The surface we are looking at belongs to a DUF4062 domain-containing protein from Streptomyces. A strand, a loop and a helix form a patch of aromatic and aliphatic side chains with charged residues at its edges, and a helical minibinder of 73 residues lies across it.

Here is the target: MRQLTVWHLGVTPAVSAEGQEHALYVAAEKDTLRQQLTGWLAGAGIPVLVVRGFGSQSYADVVHDRVTTDPRDAVLLVVGDFDCSGEDIERDWVARTGCWSHTERVLLTYEQVRAYELPATEGKHGDPRWPAFARRYGFDLRRPVQWEVEALEPAELRRLVLAAVDLYVDRDILARQVAREEDQRRALAAFLAGWGTAGGGTPA

And here is the starting binder: SRLEELKRILRKAFPDKPKRGERLAEEIIEALETGEATLEEILAQLEFMIGGDTEDYQEVKEFLEEFVEELKQ

Co-folded model of the target and the binder:
Amino acid sequence: MRQLTVWHLGVTPAVSAEGQEHALYVAAEKDTLRQQLTGWLAGAGIPVLVVRGFGSQSYADVVHDRVTTDPRDAVLLVVGDFDCSGEDIERDWVARTGCWSHTERVLLTYEQVRAYELPATEGKHGDPRWPAFARRYGFDLRRPVQWEVEALEPAELRRLVLAAVDLYVDRDILARQVAREEDQRRALAAFLAGWGTAGGGTPA
Amino acid sequence: SRLEELKRILRKAFPDKPKRGERLAEEIIEALETGEATLEEILAQLEFMIGGDTEDYQEVKEFLEEFVEELKQ
């Protein structure tokens, strides 16, 4: 009998994460990236937070309160573009939320840009963060560059995200929770089918 | 006003901290009017904050959809 993986089962995020050692979250720098990540991570109980775009302090405060309600160590995995502004935006948001035991950028890194030979796009001229960023990585100060996470093929992006998530997820715990939810869903469906027949239908 | 109506909705969505709901309403209206954020970006954050399966989220979503249509004329 073929074993079902947790990535193929439709379960609620909160229940799927039950019993895990870490409270795992993923930060997306853009809403389109958030939508992709949410679709891939829905079965594992991993919330995806938007960091860029709408920089509400009220949002940061709610994130803090929500995350600190969970007694587990909170881990934030960050997915976003490799550019000079992204490092500062991430650092500021992490500090403002102030609720993470560990944070880690898993995409895009300098190493990935080099390893995949990703094409650069033109960076923002006149961004005050560019000179320090360029010196740190050895870029030409006169030619701003940046890399968008979308330069990776979607299948490769998904693979890298899931590989990073896998380091923090106990698969045996997740598989048992998914199996338990599937049994509960099946029992509910059987109850509802019996309700219909008791209410006026004939059994098939 | 539209802002005051949104404040009413968000005070209800944050009953333990109604002033947070009011400040969020101000931030949302400003962001939409200036174009600093899209409706989709705001709804994604609201879904996390309020819970996407709640009546409060649906109420604010419908309000903001109507508000954005008004901005388009």

Every structure and every change in binding here is computed, with nothing measured at the bench.

The binder's second and third helices surround the target's loop residue F54 and extend along its S58, Y59 and V62, while binder K17 and R20 pair with target D65. Each candidate adds mutations to the best design so far, which we call the parent.

We begin with L24S, which is predicted to bind far less avidly than the parent. Leucine 24, on the binder's second helix, rests against target S58. With serine there, the model cannot place the binder with confidence. A small polar side chain presumably leaves a gap that leucine fills, and we keep the parent.

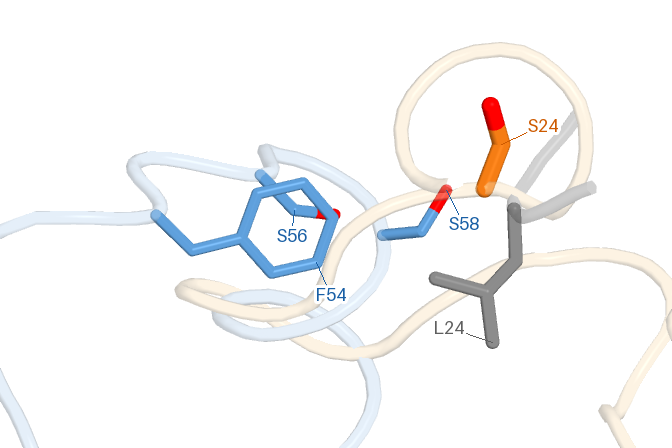
L24S is laid onto the parent's pose, with the old side chain gray, the new one orange, and target F54, S56 and S58 blue. These views use one predicted model apiece and draw its polar contacts as dashes; the discussion ignores those that don't recur across predictions.

Per the model, binding after I42V/Q45M/Q58K moves neither up nor down. On the third helix, valine 42 still meets target F54. Methionine 45 gives up glutamine's hydrogen bond to the F54 backbone but adds target V50, while binder position 58 stays off the interface. Binder I28 also loses F54. Gains and losses may cancel, and the parent stays.

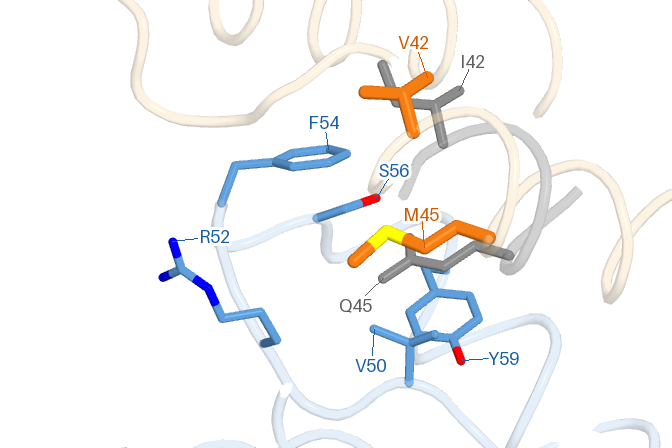
Q45M and I42V appear with target V50, F54 and Y59.

If we introduce E27I/Q45V/M49W, we see much looser predicted binding. In the parent, E27 hydrogen-bonds to target S56 and S58, Q45 bonds to the target backbone, and M49 lies against target Y59 and V62. Isoleucine and valine cannot make those side-chain bonds, and tryptophan may be too bulky, but without a reliable pose we cannot divide the blame.

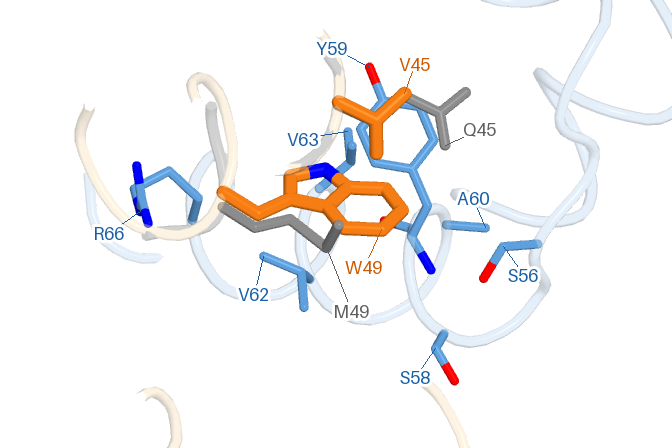
M49W and Q45V are laid onto the parent's pose beside target Y59, V62 and R66.

The A37D/Q45M/M49W candidate is expected to bind far less avidly than the parent, and its placement is again uncertain. Alanine 37, in a binder loop, touches target F54, so aspartate would bring a charge beside that ring. Since Q45M is tolerated in an earlier combination, suspicion falls on the aspartate, the tryptophan or both.

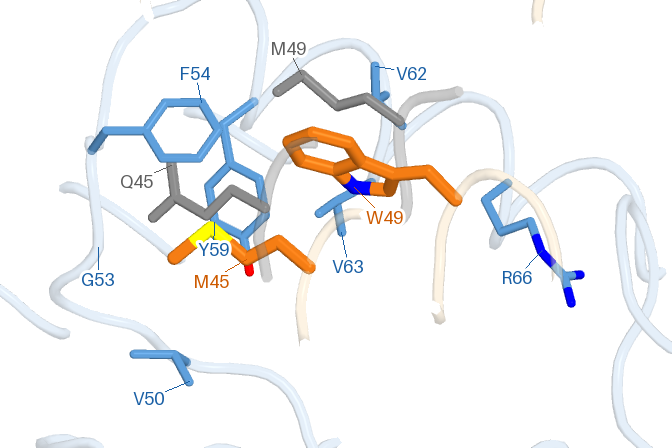
M49W and Q45M are shown among target F54, Y59 and V62.

With E27T, modelled binding moves downward. Glutamate 27 reaches from the second helix to lie on target F54 and bond with S56 and S58. Threonine is polar too, but probably too short to do the same, although we have no dependable pose to check. The starting design remains the parent.

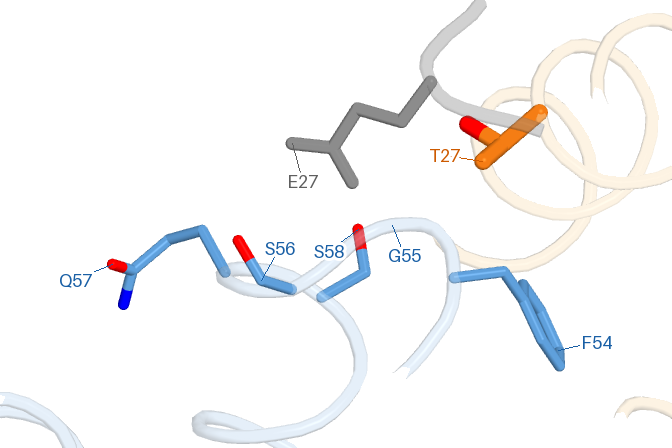
E27T is drawn with target F54, S56 and S58.

Introduce E40G/A44G/Q45M, and we see tighter predicted binding. All three sit on the third helix. Methionine again trades a hydrogen bond for packing across target V50, F54 and Y59. Glycine 44 only grazes target R34, where alanine rests against it, and glycine 40 removes an acid near target D31. Less repulsion and a closer fit could both help, though no mutation is isolated. This becomes the parent.

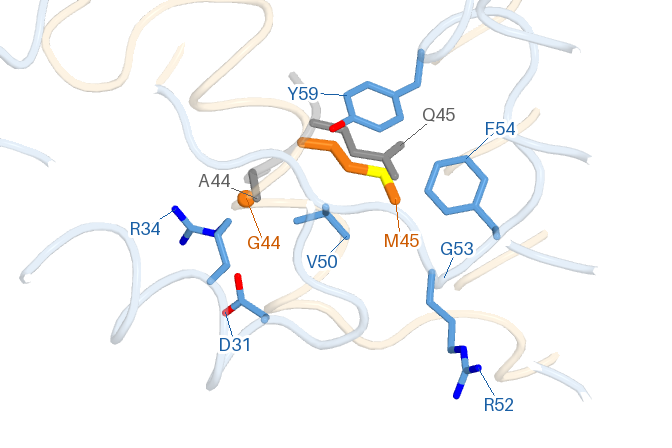
Q45M and A44G appear with target D31, R34, V50, F54 and Y59.

The F14M/P18I/A31G candidate is expected to bind less avidly than this new parent. Binder position 14 loses a glancing touch on target V62, and position 18 has no lasting contact either way. Glycine 31 loses alanine's contact with target F54 and may loosen the second helix, making it a plausible but unproven cause.

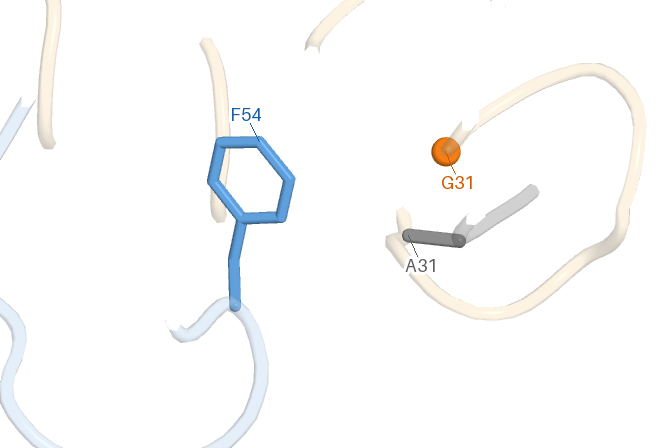
A31G is shown beside target F54.

Per the model, binding after E41A moves upward. Glutamate 41, on the third helix, only brushes target D31 and V50, whereas alanine settles against target G53. Binder T38 now makes a backbone-to-backbone hydrogen bond with G53, E27 adds a bond to the target's S58 backbone, and I28 meets target F54. Shedding bulk and charge seems to let the chains draw together. We carry E41A forward.

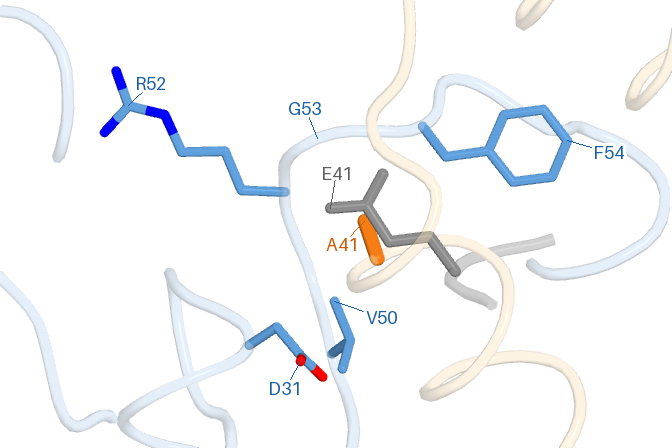
E41A is drawn with target D31, V50 and G53.

If we introduce R20Y, we see much looser predicted binding. Arginine 20, on the second helix, leans on target V62 and forms a salt bridge with D65. Tyrosine keeps the packing and even hydrogen-bonds to D65, which suggests that a neutral bond is a poor substitute for the positive charge.

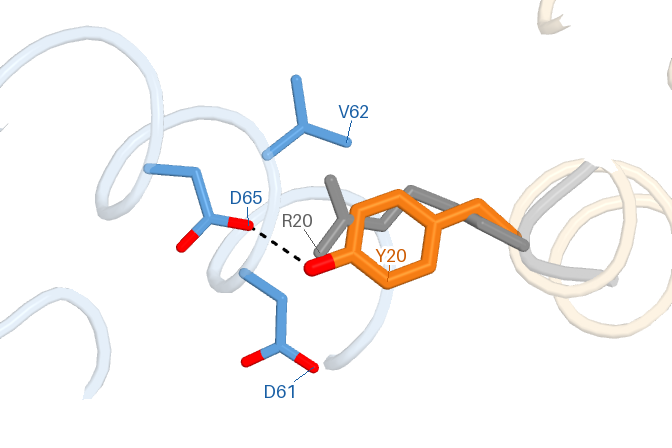
R20Y appears with target D61, V62 and D65.

The G40E/M45F/I50L candidate is predicted to bind far less avidly than the parent. Restoring glutamate 40 puts a negative charge close to target D31, and binder T38 loses its bond to target G53. Phenylalanine 45 keeps methionine's partners, and binder position 50 stays out of contact. Repulsion is a reasonable explanation, though the rigid ring may also hold the chains apart.

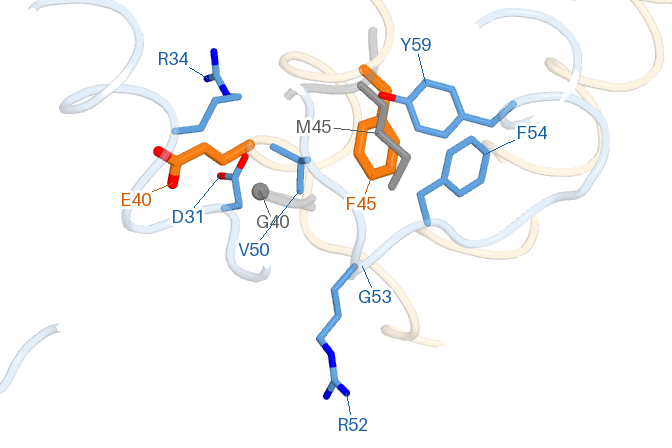
M45F and G40E are shown with target D31, V50, F54 and Y59.

After A41W/M45L/M49V, computed binding moves sharply downward. Tryptophan 41 leaves target G53 for D31, V50 and R52. Leucine 45 retains only target Y59, and valine 49 loses target Y59 and the backbone bond to R66. The binder shifts and its T38 bond disappears, as we might expect from wedging a large ring into a tight space.

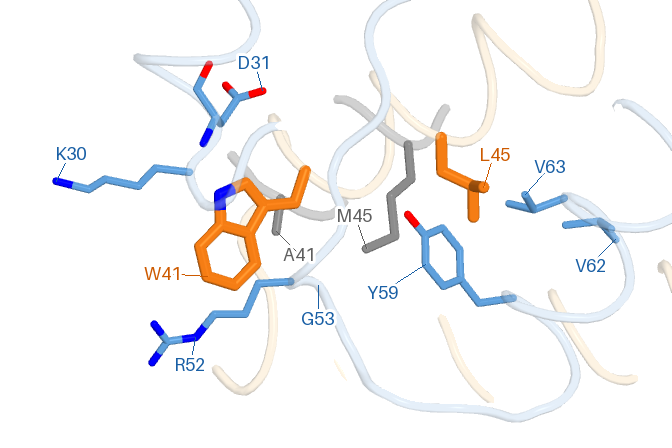
A41W and M45L are drawn with target D31, R52, G53 and Y59.

Introduce R23L, and we see steady predicted binding. Arginine and leucine alike merely skim target S58 from the second helix, so this charge appears to matter much less than the one at binder position 20. The parent is unchanged.

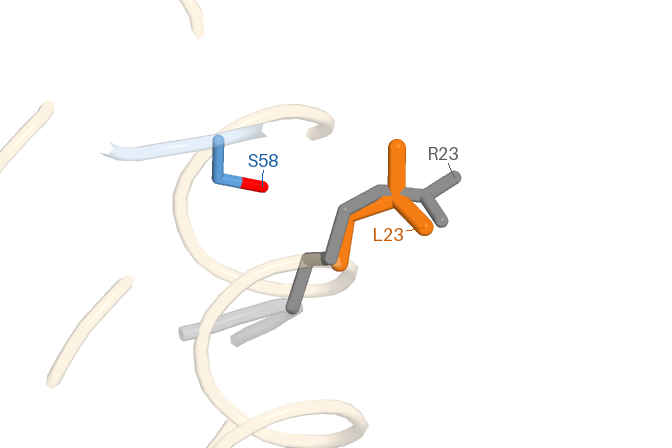
R23L appears beside target S58.

The F14M/L24A/A41D candidate is predicted to bind less avidly than the parent. Position 14 remains marginal. Alanine 24 makes a backbone hydrogen bond to target S58 but gives up leucine's packing on F54 and S58. Aspartate 41 bonds to the backbone of target D31, while the contacts with target G53 vanish. The new bonds apparently do not repay the lost fit.

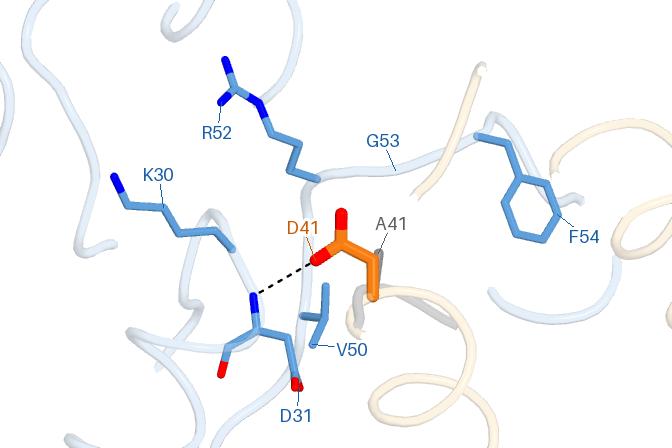
A41D is shown with target D31, V50 and G53.

Per the model, binding after E36N/G40I/F48P falls steeply. Binder positions 36 and 40 make little contact before or after. Phenylalanine 48, however, lies against target L49 and V63, with its backbone bonded to R66. Proline instead meets target W7 and L49 in a shifted pose that loses the G53 contacts. It may well distort the third helix, although it is not tested alone.

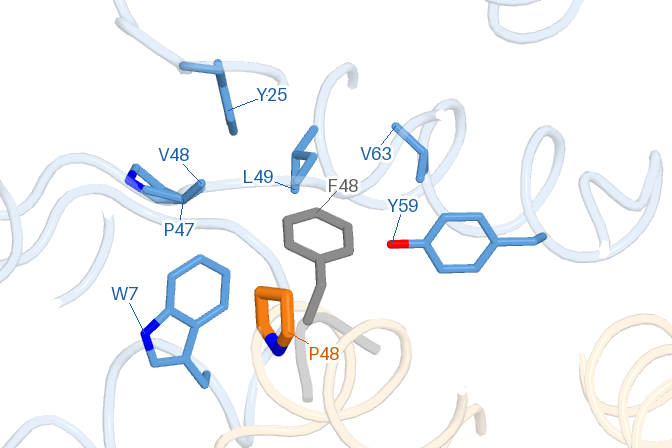
F48P is drawn with target W7, L49 and V63.

If we introduce K17H, predicted binding holds steady. This binder loop position loses its salt bridge to target D65, and histidine finds no replacement. The contacts alone do not explain why that costs so little, though perhaps binder R20 is partner enough for D65. We keep the lysine.

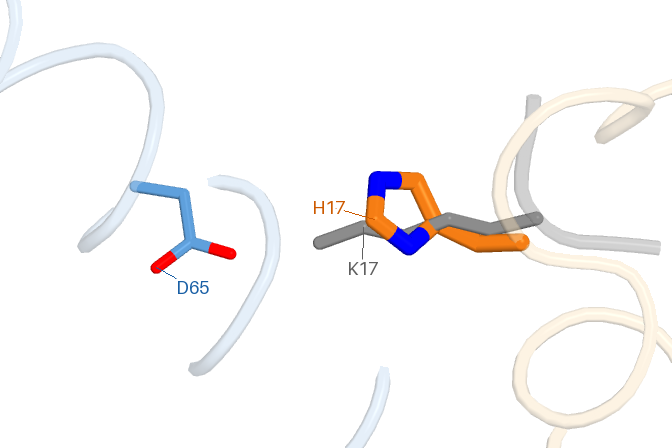
K17H appears beside target D65.

The M45Q/E47D/M49I candidate is expected to bind less avidly than the parent. Glutamine 45 recovers its bond to the target's F54 backbone, aspartate 47 preserves a salt bridge with target R34, and isoleucine 49 keeps methionine's partners. These contacts offer no clear explanation, though burying a polar amide may carry a cost.

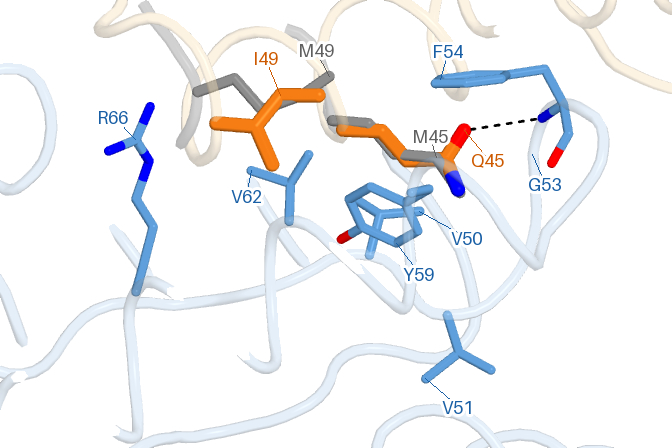
M45Q and M49I are shown with target F54, Y59, V62 and R66.

The best design overall therefore carries E40G/E41A/A44G/Q45M. It has a confidently modelled interface and is predicted to bind far better than the start.

Here is its sequence: SRLEELKRILRKAFPDKPKRGERLAEEIIEALETGEATLGAILGMLEFMIGGDTEDYQEVKEFLEEFVEELKQ

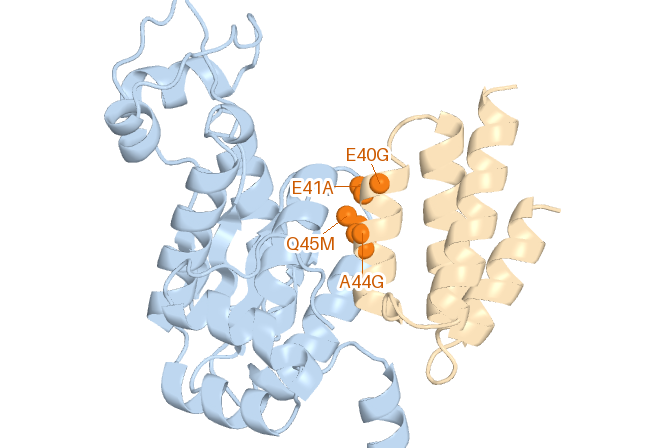
The whole final complex shows the target in pale blue and the binder in pale orange, with side chains that differ from the start as orange spheres.

So what does this target want from a binder? The predictions favor a nonpolar cradle for its F54, built from binder L24, I28, A31, A37, I42 and M45, with F48 and M49 continuing over target L49, Y59, V62 and V63. They favor long, charged side chains at binder positions 27 and 20: glutamate to reach target S56 and S58, and arginine to pair with target D65. Binder positions 17 and 23 look more forgiving.

Where the third helix passes target D31, R34 and G53, they favor small, uncharged residues at binder positions 40, 41 and 44. The clearest evidence is for alanine 41, which appears to let the two backbones bond. They argue against acids or bulk along that stretch, against trimming the side chains around target F54 and, from combined mutations only, against proline at binder position 48 or tryptophan at 49.